Mutations in a nanobody designed against an IS200/IS605 family transposase

Target, an IS200/IS605 family transposase from Bacteroidota: MANTYTQLYFHVVFTVKYRQNLIRKDWEDELYKYITGIVSSQNQKMMIINGIPNHIHMLIGTKPNCNLSDLVRDIKANSSKWINSKKLVNTRFEWQSGFGAFTVGHSQVKRVVNYIKNQEKHHQRKSFKEEYIEFLKTNAVDYDEKYVFDRRQGN

Starting nanobody, numbered sequentially along the chain: EVQLVESGGGVVQPGGSLRLSCAASGFTISKNLMYWYRQAAGIERELIAAITSDGHIVYVDSVKGRFTISRDNSENTMYLQMNSLRAEDTGLYYCARFYEFVWVSDDDRHGLNSWGQGTLVTVSS

Co-folded model of the target and the binder:
Amino acid sequence: MANTYTQLYFHVVFTVKYRQNLIRKDWEDELYKYITGIVSSQNQKMMIINGIPNHIHMLIGTKPNCNLSDLVRDIKANSSKWINSKKLVNTRFEWQSGFGAFTVGHSQVKRVVNYIKNQEKHHQRKSFKEEYIEFLKTNAVDYDEKYVFDRRQGN
Amino acid sequence: EVQLVESGGGVVQPGGSLRLSCAASGFTISKNLMYWYRQAAGIERELIAAITSDGHIVYVDSVKGRFTISRDNSENTMYLQMNSLRAEDTGLYYCARFYEFVWVSDDDRHGLNSWGQGTLVTVSS
């Protein structure tokens, strides 16, 4: 069969509850390794993970029968538990309910990897919301701006 | 308004073939990740095939070599050619579109998709 592959690719994003800047540089790499371990334990492939203090971006290669919502729920539940058990923040750490996802074709993987790799540069002059909306517009992705982020989280 | 309408289901003998169609309106099939799912009685929907906007095709192992996904961009229609049908292929077949960058609940296992109504395939002797 022409153009048959074994994986799909998804760019996944989720944020700290209330978009608090709780993820610090001194432990973010341990968090990313922990999350990568969860993804691998579910037999999926972490292509890249990066973030800033209030959100995480991932590009994940998934098997066709992977339920992305189940995977994200597992990532959030175990990583928030890990953060709190290690007392890495002064308050209770929680992720925002929900997540965003973007399908990524094989030809776009390198572009998305580079976007995720350079997250700090993208946010130097713009808020997370502004940068993410600009990314959606640049990639011609249809979206409902009203529902991109939880209204209770300061949208 | 996004709509997906499946057709082409029916009753067929084991070893037979069927061609399913998924006609789309309100969006362009070639710009979207599209799926075929099936649902046997008493079981959750299972993915069987996907085609990406750039033509990247994925099948689950149980249908590889028997099923072929394709699309006709001029008619905004996706197809599933099913050959060498087996009794275990019986079920309701859905096409689906992946919603990009929709903020969805972690608990909604299928909330990232728009769904058609389904077309019934029965494989029996």

All structures and binding outcomes described here come from computation, not experiment.

(1) Aspartate in place of binder Asn113, in CDR3, is likely detrimental to binding relative to the starting design, which remains the current lead. Asn113 makes no steady contact with the target, and the candidate cannot be placed on the target with confidence, so the contacts do not explain the loss.

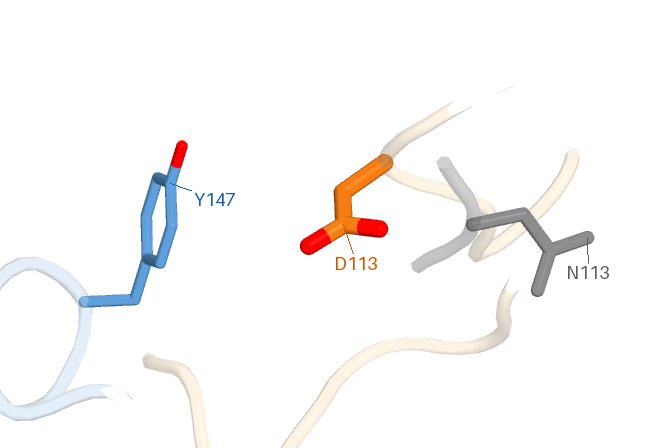
Aspartate (orange) in place of binder Asn113 (gray), with target Tyr147 (blue). Only one of the repeated predictions is pictured each time, with dashes for its possible hydrogen bonds; only those that persist from model to model count as bonds in the text.

(2) If arginine is introduced in place of binder Phe98, in CDR3, binding is predicted to weaken. The phenyl ring rests against target Phe10, Ala101, Phe102 and Thr103. The candidate has no reliable pose, but a charged guanidinium group is probably costly to bury in this largely nonpolar patch.

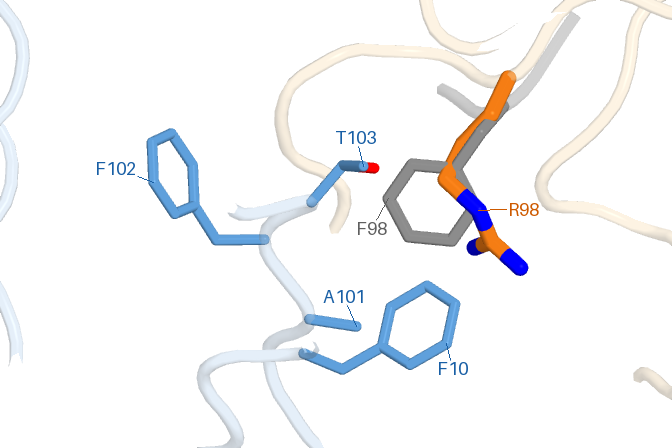
Arginine in place of binder Phe98, with target Phe10, Ala101, Phe102 and Thr103.

(3) Leucine in place of binder Phe98 has an unfavorable predicted effect on binding. Leucine preserves the nonpolar character, yet its placement is uncertain. Hydrophobicity alone therefore seems insufficient near target Phe10 and Thr103, where a shorter, branched side chain may lack the necessary reach or shape.

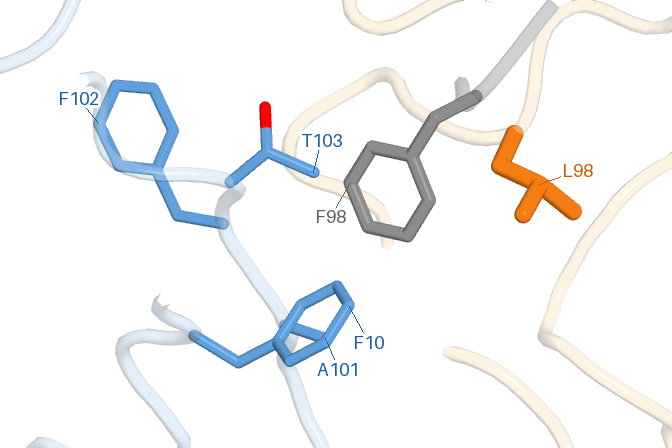
Leucine in place of binder Phe98, with target Phe10, Ala101, Phe102 and Thr103.

(4) For phenylalanine in place of binder Tyr35 (CDR1) together with lysine in place of Ala50 (CDR2), the computed outcome is strongly negative. Tyr35 only grazes target Leu8 and Phe10, while Ala50 sits against Leu8. No dependable complex emerges. A long, charged lysine may fit poorly where a methyl group meets leucine, but the lost tyrosine hydroxyl could also contribute.

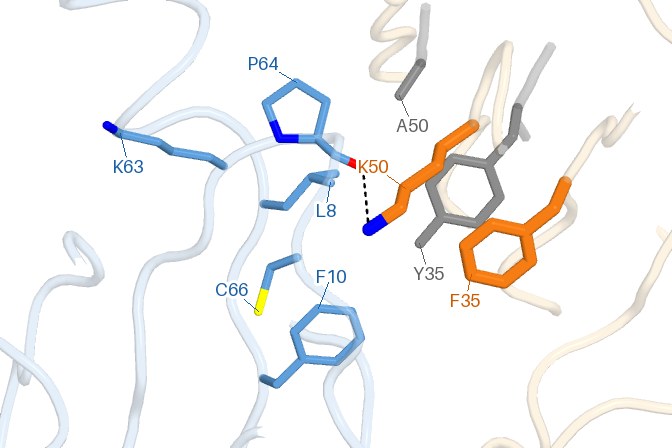
Phenylalanine and lysine in place of binder Tyr35 and Ala50, with target Leu8, Phe10, Lys63 and Pro64.

(5) When tyrosine is put in place of binder Arg97, in CDR3, predicted affinity falls. Arg97 has no persistent partner on the target, and the candidate's binding mode is unresolved, leaving no direct explanation at the interface.

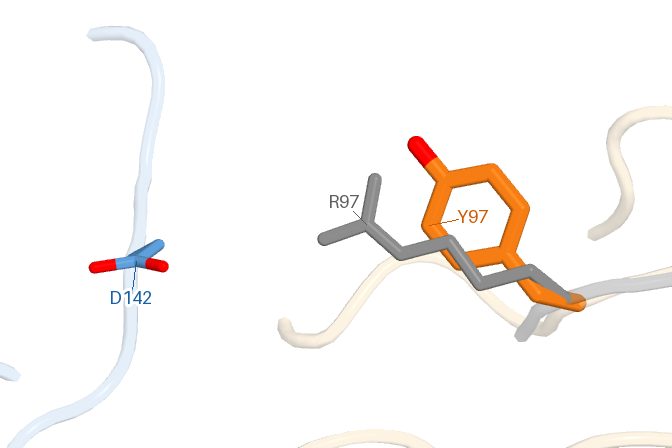
Tyrosine in place of binder Arg97, with target Asp142.

(6) The binder bearing serine in place of Tyr59 (CDR2) and valine in place of Phe98 is expected to engage the target less tightly than the current lead. The two rings lie against target Thr4 and the Phe10 patch, respectively. Smaller side chains plausibly sacrifice packing, although the new pose is uncertain and the two effects cannot be separated.

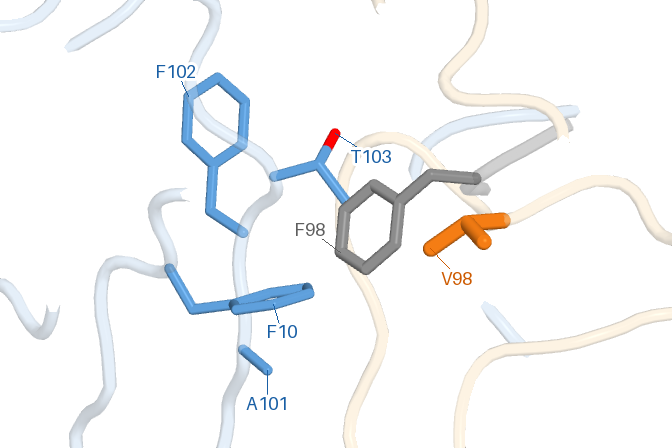
Valine in place of binder Phe98, with target Phe10, Ala101, Phe102 and Thr103.

(7) Methionine in place of binder Val58, in CDR2, is likely detrimental to binding. Valine nestles among target Tyr5, Leu8 and Pro64, whereas the methionine candidate finds no convincing fit. Since both side chains are nonpolar, the result suggests that this site prefers a compact one.

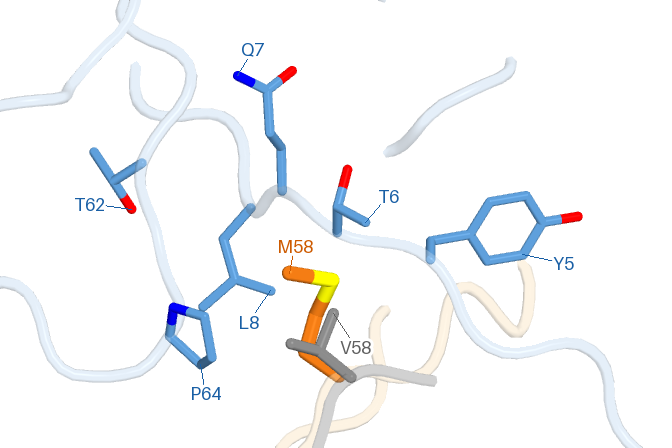
Methionine in place of binder Val58, with target Tyr5, Leu8 and Pro64.

(8) If valine is introduced in place of binder Ser105, in CDR3, binding is predicted to weaken sharply. Serine only brushes target Ser69, Gly98 and Phe99, and the candidate yields no trustworthy pose. Such light contacts do not account for so large a loss; a β-branched side chain may crowd the site or reshape the loop.

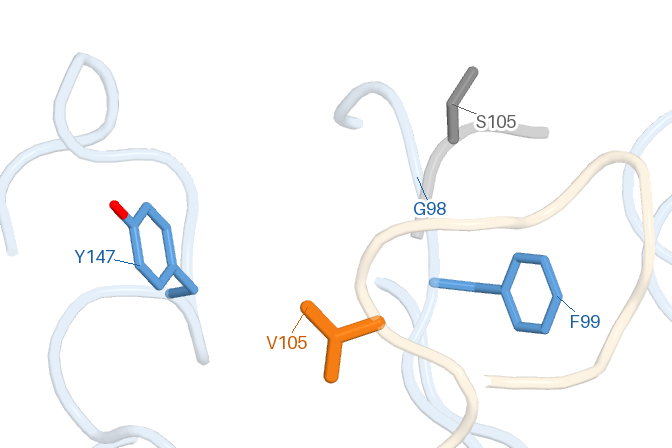
Valine in place of binder Ser105, overlaid on the current lead's pose, with target Gly98, Phe99 and Tyr147.

(9) Phenylalanine in place of binder Tyr59 has an unfavorable modelled effect on binding. Tyrosine leans on target Thr4, and removing only its hydroxyl leaves the complex poorly defined. The hydroxyl thus appears useful, though no hydrogen bond to the target is seen that would explain why.

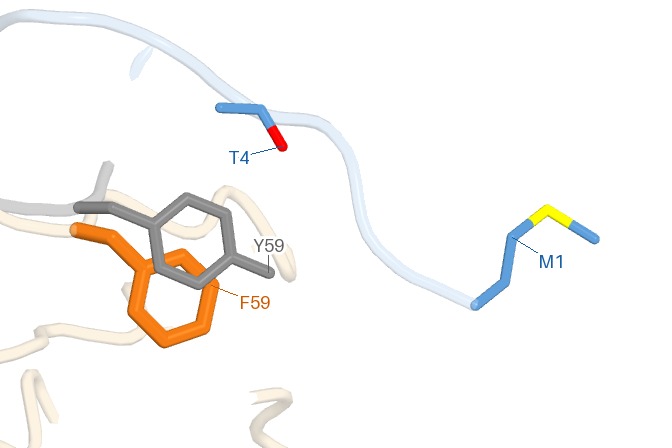
Phenylalanine in place of binder Tyr59, with target Met1 and Thr4.

(10) For serine in place of binder Gly55 (CDR2) together with valine in place of Trp103 (CDR3), the computed outcome is strongly negative. Gly55 has no lasting target contact. Trp103 spreads across target Val13, Phe14, Gly98, Phe99, Gly100 and Phe149, and hydrogen-bonds to the Ser97 backbone. The candidate's own contacts are uncertain. Loss of the broad indole is a plausible cause, but neither mutation is tested alone.

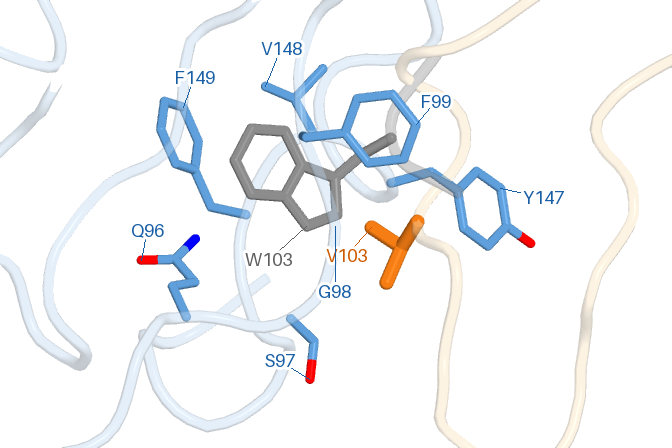
Valine in place of binder Trp103, with target Ser97, Gly98, Phe99 and Phe149.

(11) When glycine is put in place of binder Asp106, in CDR3, predicted affinity falls steeply. Aspartate forms a salt bridge with target Lys76 and a hydrogen bond to the Gly98 backbone, while its own backbone bonds to target Arg73. Glycine removes the carboxylate and adds flexibility, either of which may explain why no well-defined complex results.

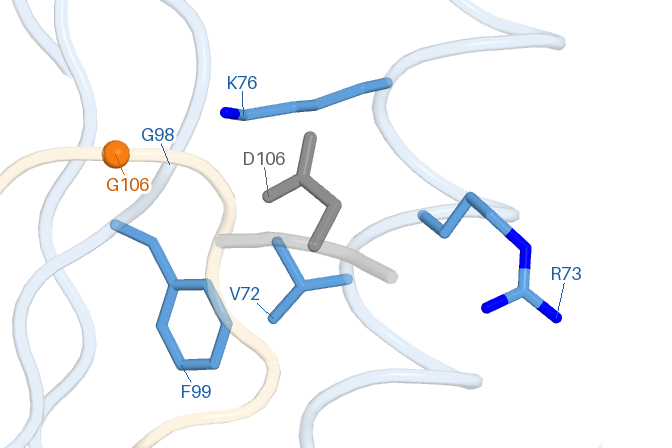
Glycine in place of binder Asp106, overlaid on the current lead's pose, with target Arg73, Lys76 and Gly98.

(12) The binder bearing histidine in place of Trp103 is expected to engage the target far less tightly than the current lead. It cannot be positioned reliably. Histidine retains an aromatic ring and a hydrogen-bond donor, but is probably too small and polar to cover the target surface around Val13, Phe99 and Phe149. This single mutation points to the importance of tryptophan itself.

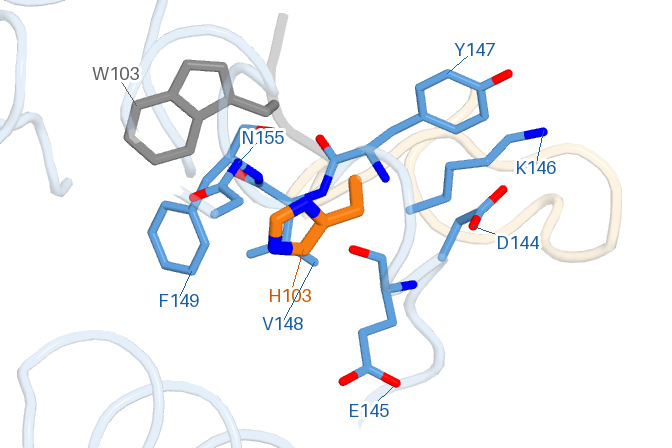
Histidine in place of binder Trp103, overlaid on the current lead's pose, with target Tyr147, Val148 and Phe149.

(13) Threonine in place of binder Ile57, in CDR2, is likely neutral for binding. A main-chain hydrogen bond with target Tyr5 gives way to a glancing contact. Elsewhere, binder Leu33 reaches target Leu8, and binder Glu100 trades packing against target Thr103 for a hydrogen bond and meets Val141. Hydrogen bonds to target Ser97 and Ser69 disappear. Gains and losses apparently cancel, and the starting design remains the current lead.

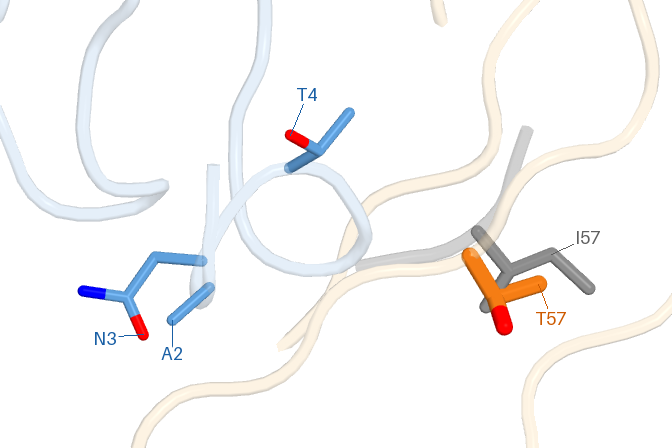
Threonine in place of binder Ile57, with target Ala2, Asn3 and Thr4.

(14) If threonine is introduced in place of binder Asp54, in CDR2, binding is predicted to weaken. Aspartate lies against target Gly105 and hydrogen-bonds to the backbone of His106 and Ser107 and to the Ser107 side chain. This resembles a helix cap, in which a carboxylate accepts bonds from exposed amides. Neutral threonine probably serves less well, although its pose is unresolved.

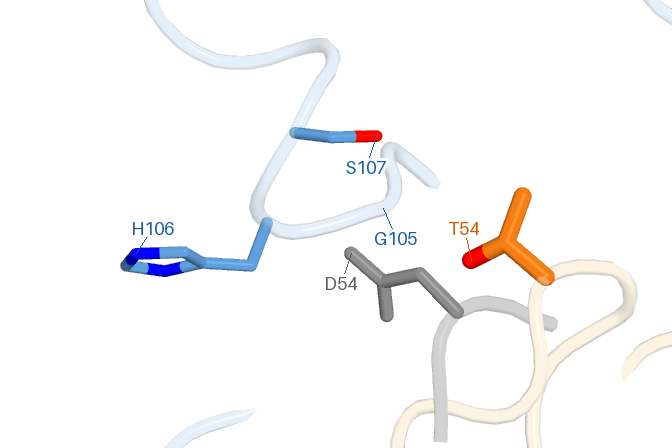
Threonine in place of binder Asp54, with target Gly105, His106 and Ser107.

(15) Methionine in place of binder Phe98 together with proline in place of Tyr99, both in CDR3, has a strongly favorable predicted effect on binding. Methionine keeps the contacts with target Phe10 and Thr103 but not those with Ala101 and Phe102. Position 99 stays peripheral, skimming target Thr103 instead of Ala101. Binder Glu100 exchanges packing against Thr103 for a main-chain hydrogen bond and gains target Val141, while binder Leu33 gains target Leu8. Binder Phe101 loses its main-chain bond to target Ala101, and binder Trp103 leaves target Phe14. Flexible methionine and rigid proline may together settle the loop differently along the target strand, but neither can be credited alone. This candidate becomes the current lead.

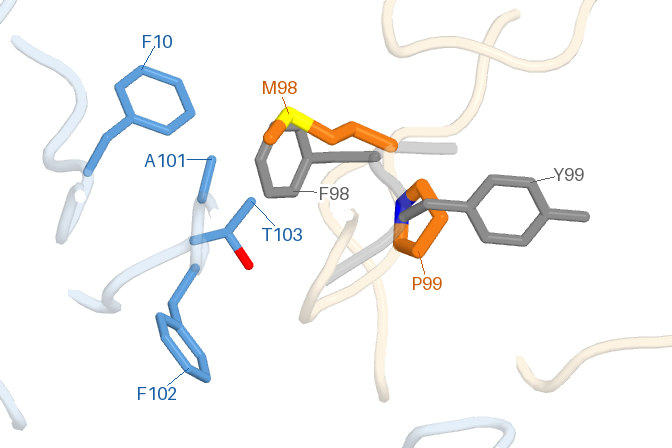
Methionine and proline in place of binder Phe98 and Tyr99, with target Phe10, Ala101, Phe102 and Thr103.

(16) For glycine in place of binder His56, in CDR2, the computed outcome is positive for binding. In the current lead, histidine contacts target Tyr5 and His106 and hydrogen-bonds to the Gln7 backbone; glycine merely grazes Asn3, Tyr5 and His106. However, binder Ile57 gains a main-chain hydrogen bond with target Asn3, and binder Val58 settles against Tyr5. Glycine may let the loop pair more closely with the target's N-terminal segment. The mutation is carried forward.

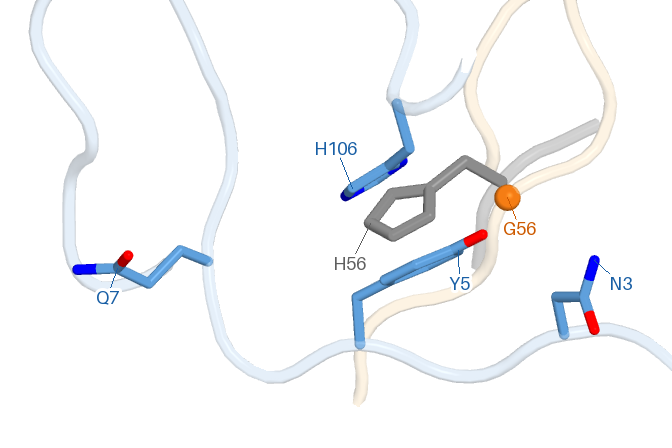
Glycine in place of binder His56, with target Asn3, Tyr5, Gln7 and His106.

(17) When glutamate is put in place of binder Asp106, predicted affinity rises. In the current lead, aspartate bonds to target Ser97 and the Gly98 backbone but lacks the starting design's salt bridge with Lys76. Glutamate gives up Ser97, keeps the Gly98 bond, restores the bridge and lies against target Val72, Arg73, Lys76 and Phe99. The extra methylene presumably supplies the reach. Binder Met98 also gains target Ala101, and the backbones of binder Asp108 and Arg109 bond to target Ser69 and Asn67, respectively. The mutation is retained.

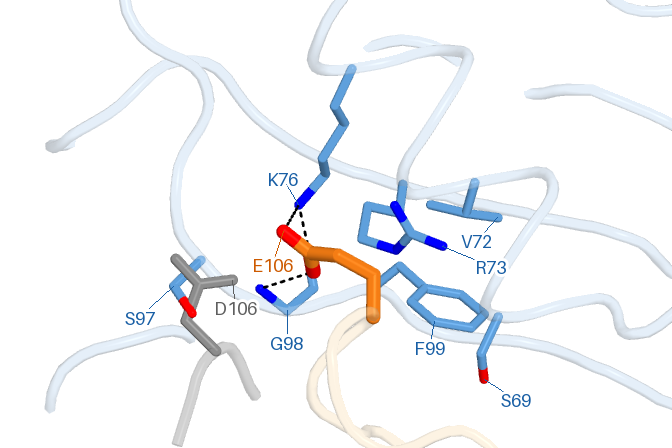
Glutamate in place of binder Asp106, with the previous binder overlaid on the new pose beside target Val72, Arg73, Lys76, Gly98 and Phe99.

The best design overall carries Gly56, Met98, Pro99 and Glu106. Its interface is modelled with confidence, and it is predicted to bind far better than the starting nanobody.

Final sequence: EVQLVESGGGVVQPGGSLRLSCAASGFTISKNLMYWYRQAAGIERELIAAITSDGGIVYVDSVKGRFTISRDNSENTMYLQMNSLRAEDTGLYYCARMPEFVWVSEDDRHGLNSWGQGTLVTVSS

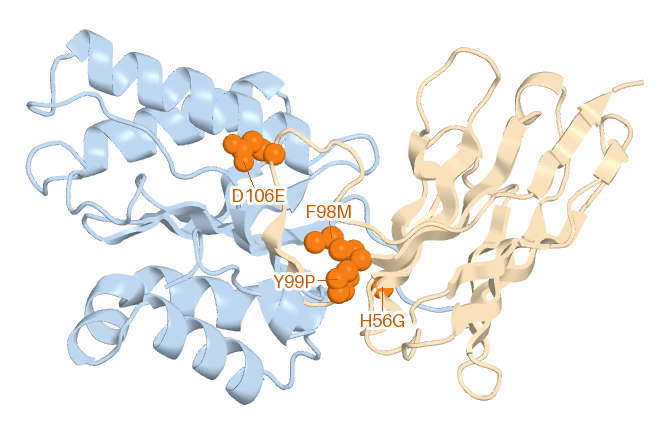
The final complex, with the target in pale blue, the binder in pale orange and side chains that differ from the start as orange spheres.

The predictions favor a binder that pairs its backbone with the target's in two places. In CDR3, Glu100, Val102 and Val104 bond to the target strand at Thr103, Ala101 and Phe99. In CDR2, Ile57 bonds to target Asn3 and Tyr5, apparently helped by glycine at 56. Nonpolar binder side chains surround these bonds: methionine at 98, accompanied by proline at 99, meets target Phe10; Phe101 reaches target Tyr132 and Leu136; a large tryptophan at 103 covers target Gly98 to Gly100; and compact Ala50 and Val58 meet target Leu8.

Among polar contacts, the predictions favor aspartate at binder position 54 for target His106 and Ser107, and glutamate at 106 for target Lys76. Binder Arg109, which is not varied, adds a salt bridge with target Asp70. In the starting nanobody, they disfavor arginine or leucine at 98, smaller residues at 103, methionine at 58, valine at 105, and loss of the carboxylates at 54 and 106 or the hydroxyl at 59. They also argue against combining Phe35 with Lys50, and against assuming that Arg97 and Asn113 are free to change because they lack steady target contacts.